# Side-chain swaps in a nanobody against a Tistrella NadR/Ttd14 AAA domain protein

The target was a NadR/Ttd14 AAA domain-containing protein from Tistrella.

Target sequence: MTETTPRRPRIAVTGSAGTGKTTLVDALGRHFGLPVVPEHMRSRIEAGLDLHKLEWPQFRALIRELYDEHLAARDAAIAETGGAVTDRCPLDTLGFWLHYGFGSDEAETDALAADAVAQMAPLDLVVILPAGAIPFVTDGVRSPNRWLQIKFQILIEGLLERFTPDVPVLRMPADVLDPQARIDAVLAALPEGVR

Starting nanobody, numbered sequentially along the chain: QVQLVESGGGLVQAGGSLRLSCAASGATVSILGMTWFRQAPGKEREFVAAVLWGSGDTTYLPSVKGRFTISRDNAKNTVYLQMSSLKPEDTAVYYCGGRIRKPGSGLPGGNYWGQGTQVTVSS

Predicted starting complex, target first:
């Protein structure tokens, strides 16, 4: 009595807070009946983590911890249901790593990059929402500076194009703000046979 | 160097109970999440249960929910699968797998699997 189940979607959504990222992730989860894997930094902040109090080494270690936690949650979701909708993708972590200047340790950065690229392979689609505020940090990245947002957008788009060109990408048009219109765009961008 | 070792399998009569263990051995490690799968002869590997270390969240295959409980012991780097009200259809090789990081190494975590432990439920 084994039924062949269609391959379920594996979608990652990238973009800053305030662009509707969380809303879209939740809506996609509901639409497909898939588990949602939230951005773990947000959960830590909601539980009382104060990023202003972290020293650079603690922030660096937190980025690595959250990366591995997010992947563990994604892998469990995929194991359970065949699919998932994730808030951010593995390459987002490499993007933050480089953005905050941690790339000076080449061996550690090479290892992170190799893993992040490999961990993109299961994804069917990456949705990029319009650039927004950079996540708050305790160092010289003090506020939502438009150019830091542009820099991060360039980083993630460049990483996707250079290292994972075979993973489909949907760049959500800036004028598509309606939640259902965003869902429809995602549906249209999914590879055939992925439902 | 990191190895996952399952134990606690065996032969049990229907309605009985077993507790499976999955221990991460080797150097000091941080487990990020652990999943149990099972595979019966001629069948595809099937998700059974998962636990996430950070949140403590657990998930279960619907057919085992209420009968199986996944838990963890952080001090021993061990995850357990308590199985009760066992049925012949639970007969399988049970595998644990997880994402594990070596603190202080500077390396990202890796995905590891155990060798499996046999569970046989006789009618």
């Amino acid at each position: 009595m084994t039924e062949t189940t269609p391959r379920r979607p594996r979608i990652a959504v990238t973009g800053s807070a305030g662009t509707g990222k969380t809303t879209l992730v939740d809506a996609l989860g509901r639409h497909f009946g898939l588990p949602v894997v939230p951005e773990h930094m947000r959960s830590r902040i909601e539980a009382g983590l104060d990023l202003h109090k972290l020293e650079w080494p603690q922030f660096r270690a937190l980025i690595r911890e959250l990366y591995d936690e997010h992947l563990a949650a994604r892998d469990a979701a995929i194991a359970e249901t065949g699919g998932a909708v994730t808030d951010r993708c593995p390459l987002d972590t490499l993007g933050f790593w480089l953005h905050y200047g941690f790339g000076s340790d080449e061996a550690e950065t090479d290892a992170l990059a190799a893993d992040a690229v490999a961990q993109m392979a299961p994804l069917d689609l990456v949705v990029i929402l319009p650039a927004g505020a950079i996540p708050f940090v305790t160092d010289g990245v003090r506020s939502p500076n438009r150019w830091l947002q542009i820099k991060f957008q360039i980083l993630i788009e460049g990483l996707l194009e250079r290292f994972t060109p075979d993973v489909p990408v949907l760049r959500m048009p800036a004028d598509v703000l309606d939640p259902q219109a965003r869902i429809d765009a995602v549906l249209a961008a999914l590879p055939e046979g992925v439902r | 160097q990191v190895q996952l070792v399952e134990s606690g399998g065996g032969l049990v009569q229907a309605g009985g109970s077993l507790r499976l263990s999955c221990a991460a051995s080797g150097a000091t490690v941080s487990i990020l999440g652990m999943t149990w799968f099972r595979q019966a002869p001629g069948k595809e590997r099937e998700f059974v249960a998962a636990v996430l270390w950070g949140s403590g969240d657990t998930t279960y295959l619907p057919s085992v929910k209420g009968r199986f409980t996944i838990s963890r012991d952080n001090a021993k780097n061990t995850v357990y699968l308590q199985m009760s009200s066992l049925k012949p259809e639970d007969t399988a090789v049970y595998y644990c797998g997880g994402r594990i990081r070596k603190p202080g190494s500077g390396l990202p975590g890796g995905n590891y699997w155990g060798q499996g432990t046999q569970v046989t439920v006789s009618s």

All structures and binding outcomes here were computed, not measured.

## R101→I/P108→V

In the nanobody's CDR3, R101 formed a salt bridge with target D68, while P108 rested against target A111, L112 and D115. Swapping them for isoleucine and valine was predicted to weaken binding, so the starting design remained the current lead. The variant had no reliable pose. Losing a charge pair, losing proline's rigidity, or both could have been responsible.

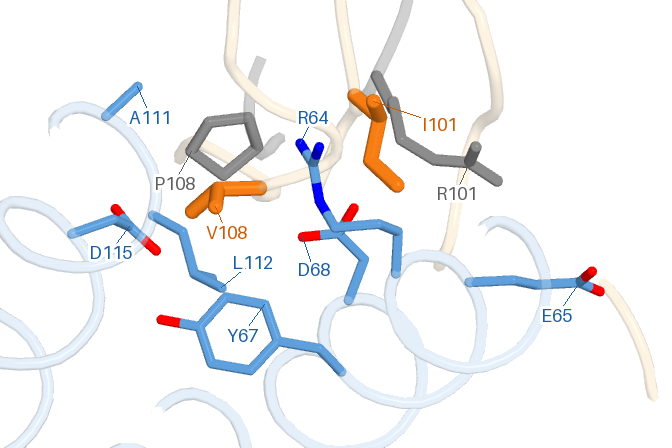
P108→V/R101→I near target R64, D68, L112 and D115, with old side chains gray, new ones orange and target residues blue. Here and below, any dashes link polar atoms that lie close in one sampled model; the text counts only contacts that most of the models share.

## L52→I/N111→T

L52 in CDR2 lay against target A72 and A73, and the nanobody's N111, in CDR3, grazed target D75 and Q119. The variant ranked worse and could not be placed with confidence. Both new residues branch close to the backbone, so even these modest swaps may have altered the local fit.

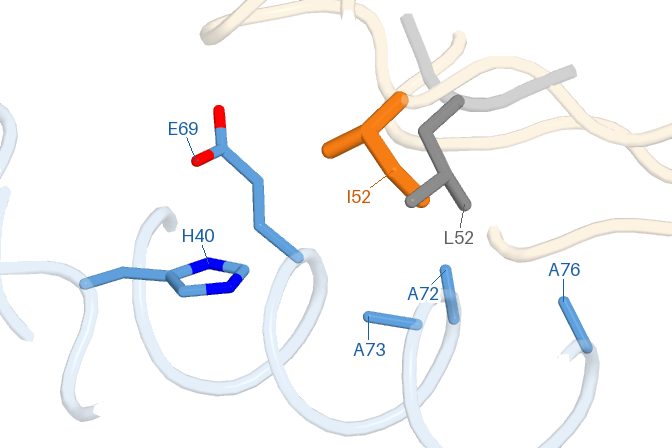
L52→I beside target A72, A73 and A76.

## L32→R/G109→H

Both original residues met target D68: L32 in CDR1 through packing, and G109 in CDR3 through a backbone hydrogen bond. Predicted binding was weaker with arginine and histidine, and no dependable pose emerged. Arginine might have suited the acidic surface, but a side chain at 109 may have crowded the backbone's approach to D68.

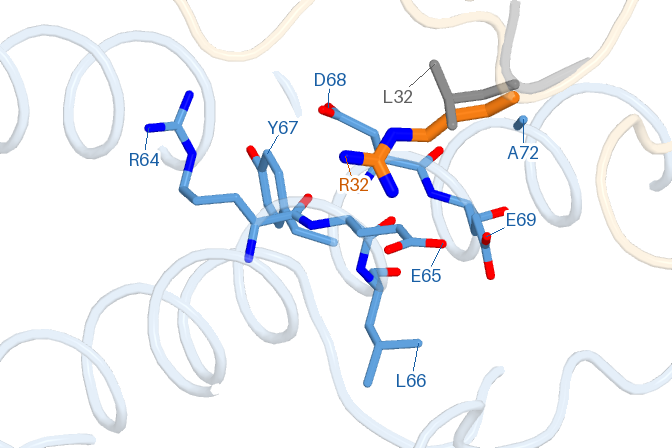
L32→R near target E65, D68 and E69.

## P108→V/N111→D

This variant replaced the CDR3 proline lying on target A111, L112 and D115, along with the asparagine that brushed target D75 and Q119. It was predicted to bind more weakly, and its placement was uncertain. Valine may have shaped the loop less well than proline, and the new aspartate could have been repelled by D75.

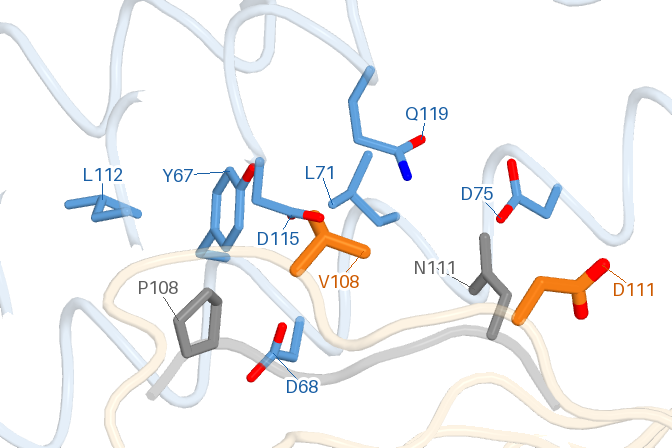
P108→V/N111→D near target D75, L112, D115 and Q119.

## T59→S/L107→I

T59 in CDR2 leaned on target E80, while L107 in CDR3 made only glancing contact with target R64 and A111. The pair of swaps was predicted to boost binding, and this variant became the current lead. S59 only skimmed E80, and I107 had no consistent partner on the target, so the contacts did not explain the gain.

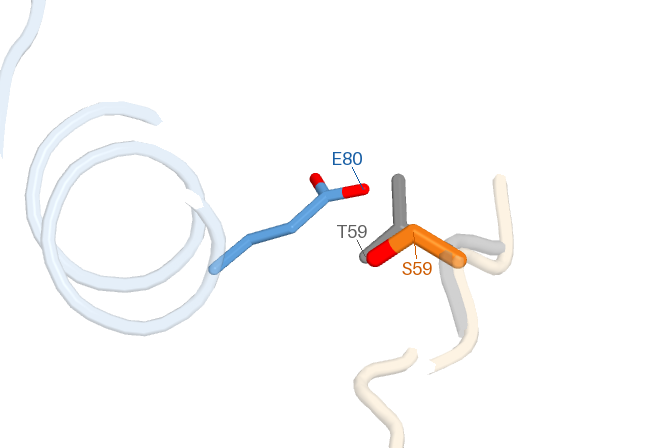
T59→S beside target E80.

## G33→D/R99→F

G33 in CDR1 just reached target A72. R99 in CDR3 formed salt bridges with target D68 and D115 and lay against L71. With aspartate and phenylalanine in their places, the variant ranked far worse than the current lead and lacked a credible pose. The swaps removed a positive charge and added a negative one, probably a poor match for an acidic surface.

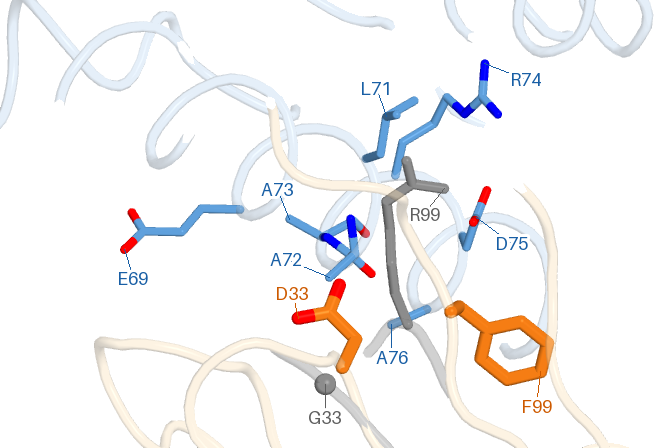
R99→F/G33→D near target E69, L71, A72 and D75.

## R99→H/N111→T

Here histidine replaced the arginine linking target D68 and D115, and threonine replaced the asparagine at the edge of target D75 and Q119. The combination was predicted to be strongly deleterious, and the binding position was unresolved. Histidine is shorter than arginine and mostly uncharged at neutral pH, so it was unlikely to sustain both salt bridges.

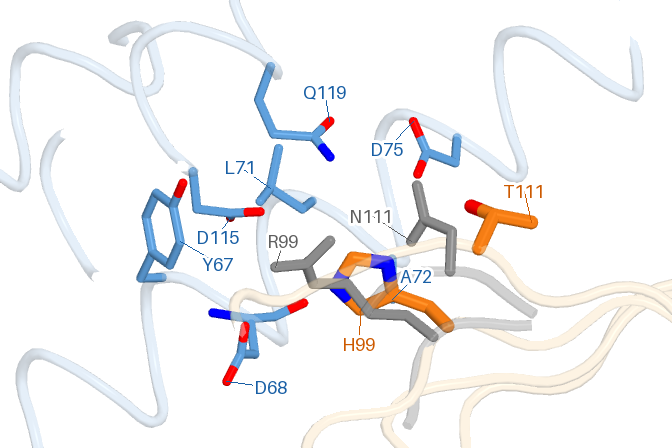
R99→H/N111→T near target D68, L71, D75 and D115.

## G106→N/G109→S

Of these CDR3 glycines, G106 lightly touched target R64 and E108, and G109 hydrogen-bonded to target D68 through its backbone. Predicted binding was much weaker after the swaps, with no trustworthy pose. Glycine permits backbone angles that other residues resist, and the loop may have needed that freedom at one or both positions.

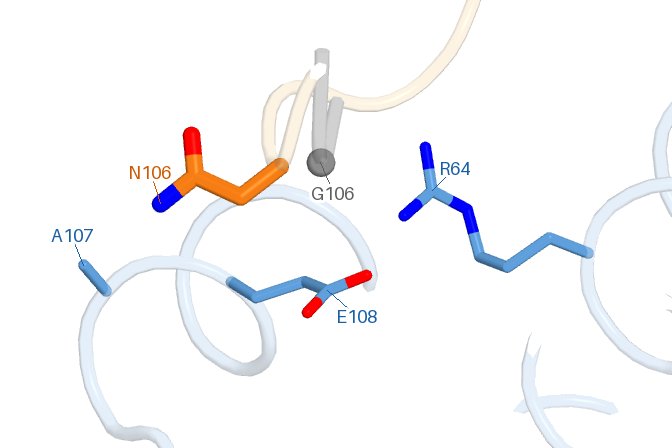
G106→N near target R64, A107 and E108.

## L52→E/G106→H

L52 covered target A72 and A73 from CDR2, while G106 in CDR3 sat at the fringe of target R64 and E108. Glutamate and histidine were predicted to diminish binding sharply, and the variant found no convincing position. Alanines offer nothing to offset a buried charge, making glutamate a plausible liability, although the lost glycine could also have mattered.

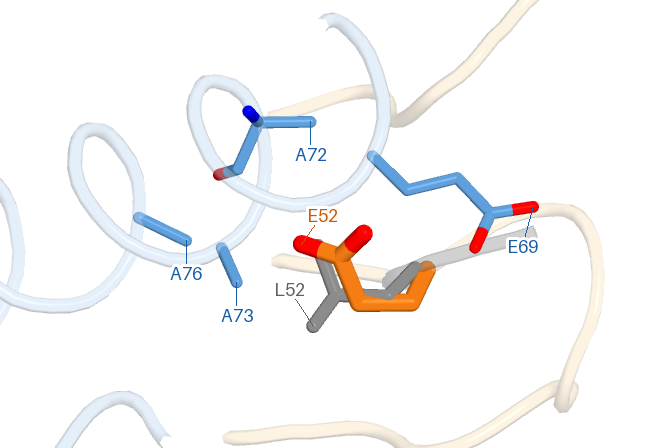
L52→E beside target E69, A72, A73 and A76.

## L32→T/R99→K

L32 in CDR1 packed against target D68, which R99 in CDR3 also engaged, along with target D115 and L71. The variant ranked far worse, and its pose was unreliable. Lysine kept the positive charge but lacked arginine's broad, forked tip, which may have been needed to span both aspartates. The smaller threonine may also have given up packing.

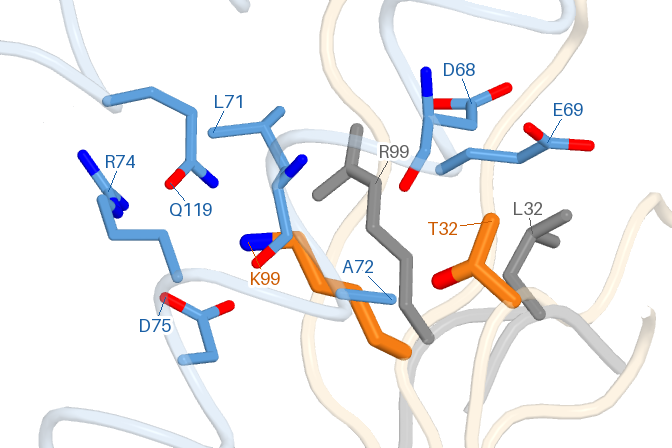
R99→K/L32→T near target D68, E69, L71 and D75.

## S59→F/G106→R

Both original residues made only marginal contact, S59 in CDR2 with target E80 and G106 in CDR3 with target R64 and E108. With these bulkier side chains, the variant was predicted to bind far more weakly and could not be positioned reliably. Phenylalanine may have crowded E80, or the loop may again have missed its glycine.

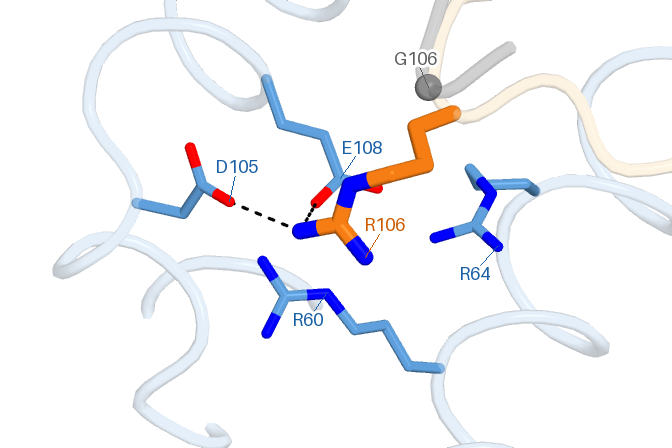
G106→R near target R60, R64, D105 and E108.

## R99→T/G109→Y

These CDR3 swaps replaced the arginine paired with target D68 and D115 and the glycine whose backbone bonded to D68. Predicted binding was far weaker, and the complex had no well-defined arrangement. Threonine could not form salt bridges and tyrosine added bulk at a close approach, so both holds on D68 may have suffered.

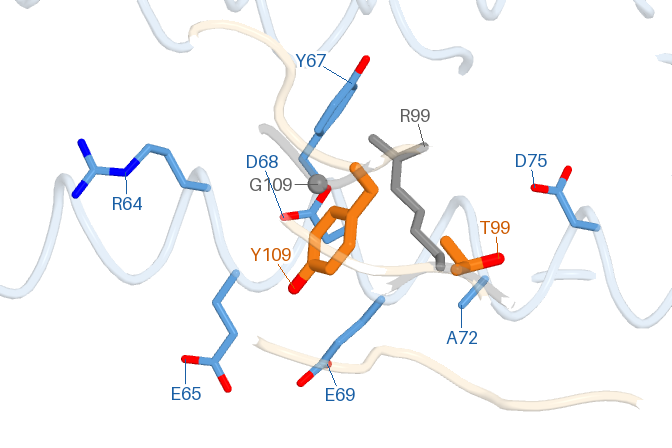
R99→T/G109→Y near target R64, Y67, D68 and A72.

## L32→Y/S59→T

L32 in CDR1 touched only target D68, and S59 in CDR2 scarcely reached target E80. With tyrosine at 32 and the original threonine back at 59, the variant was predicted to bind much more tightly and became the current lead, carrying I107 forward.

Y32 packed along target E65, D68 and E69 and hydrogen-bonded to E65, while T59 regained its packing on E80. Tyrosine's broad ring and hydroxyl, a combination that leucine, arginine and threonine all lack, likely suited this acidic stretch of helix. Neither swap was tested alone, however, so the credit could not be divided.

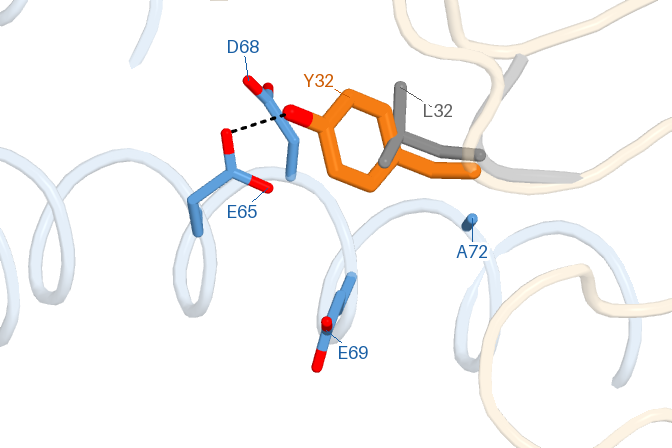
L32→Y beside target E65, D68, E69 and A72.

## G106→E/G109→I

In the current lead's CDR3, G106 grazed target E108 and G109 kept its backbone hydrogen bond to target D68. Replacing them was predicted to be highly deleterious and left the pose in doubt. Every variant that altered either glycine had ranked worse, whatever the new chemistry, which suggested a need for space or backbone freedom.

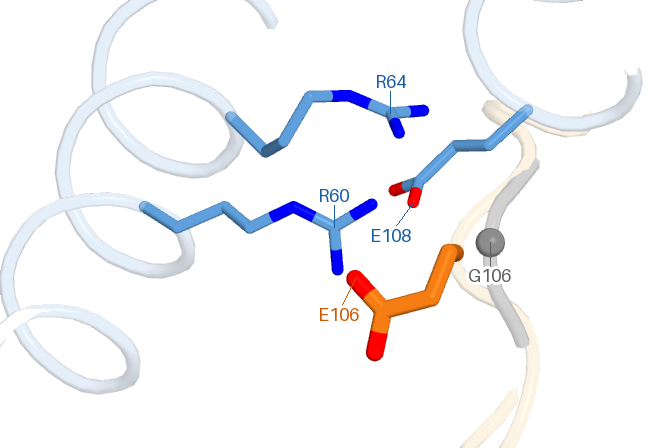
G106→E near target R60, R64 and E108.

## P108→Y/N111→S

The nanobody's P108 nestled against target Y67, A111, L112 and D115, while its N111 brushed target D75 and Q119. This CDR3 variant ranked far worse, leaving the current lead in place.

Y108 kept contact with target L112 and reached R64 and W97, but no longer packed against Y67, A111 or D115. S111 only grazed D75, and the neighboring I107 lost the packing on target A111 that it had in the current lead. The large ring probably displaced the loop from a patch that compact proline fitted well.

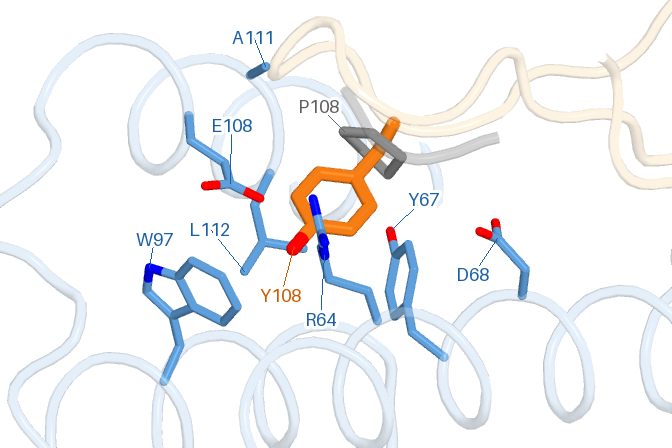
P108→Y among target R64, Y67, W97, A111 and L112.

## The resulting design

The best design came from the L32→Y/S59→T variant. Because position 59 had returned to threonine, it differed from the start only by L32→Y/L107→I. It ranked far better than the starting nanobody, with a moderately confident predicted interface.

Final sequence: QVQLVESGGGLVQAGGSLRLSCAASGATVSIYGMTWFRQAPGKEREFVAAVLWGSGDTTYLPSVKGRFTISRDNAKNTVYLQMSSLKPEDTAVYYCGGRIRKPGSGIPGGNYWGQGTQVTVSS

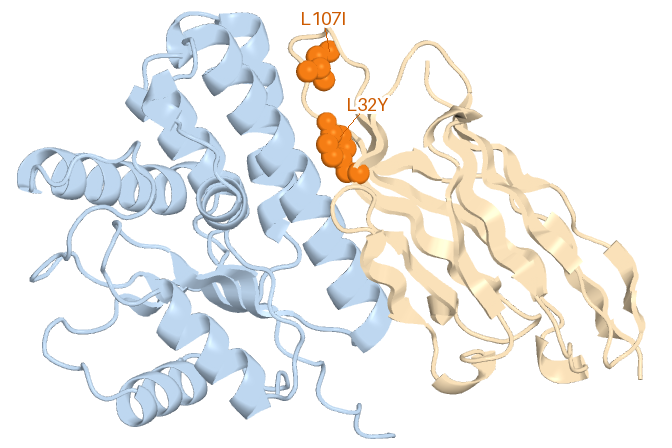
The final complex, with the target pale blue, the nanobody pale orange and the L32→Y/L107→I side chains as orange spheres.

## What this target wants from a binder

The predictions favored a binder that met the acidic helical surface around target D68 with positive charge and hydrogen bonds. Nanobody R99 paired with target D68 and D115 while packing on L71 and A72. R101 paired with target E65 and D68, despite lying near the like charge of R64. Tyrosine at binder position 32 added packing and a hydrogen bond to target E65, and the backbone of G109 bonded to D68.

Around this polar center, the favored design used close packing. Binder P108 fitted against target Y67, A111, L112 and D115, with I107 on A111. L52 covered target A72 and A73, and T59 met E80. The framework's F37 and F47, never varied, lay on target A79, with F47 also reaching E80.

The predictions argued against replacing either arginine, even with lysine at 99, adding side chains at 106 or 109, exchanging P108 or L52, or introducing acidic residues near this already acidic surface. Variants that changed binder N111 also ranked worse, despite its light contact. Since every swap was tested with a partner, these preferences were best supported where they recurred most, at binder R99, G106 and G109.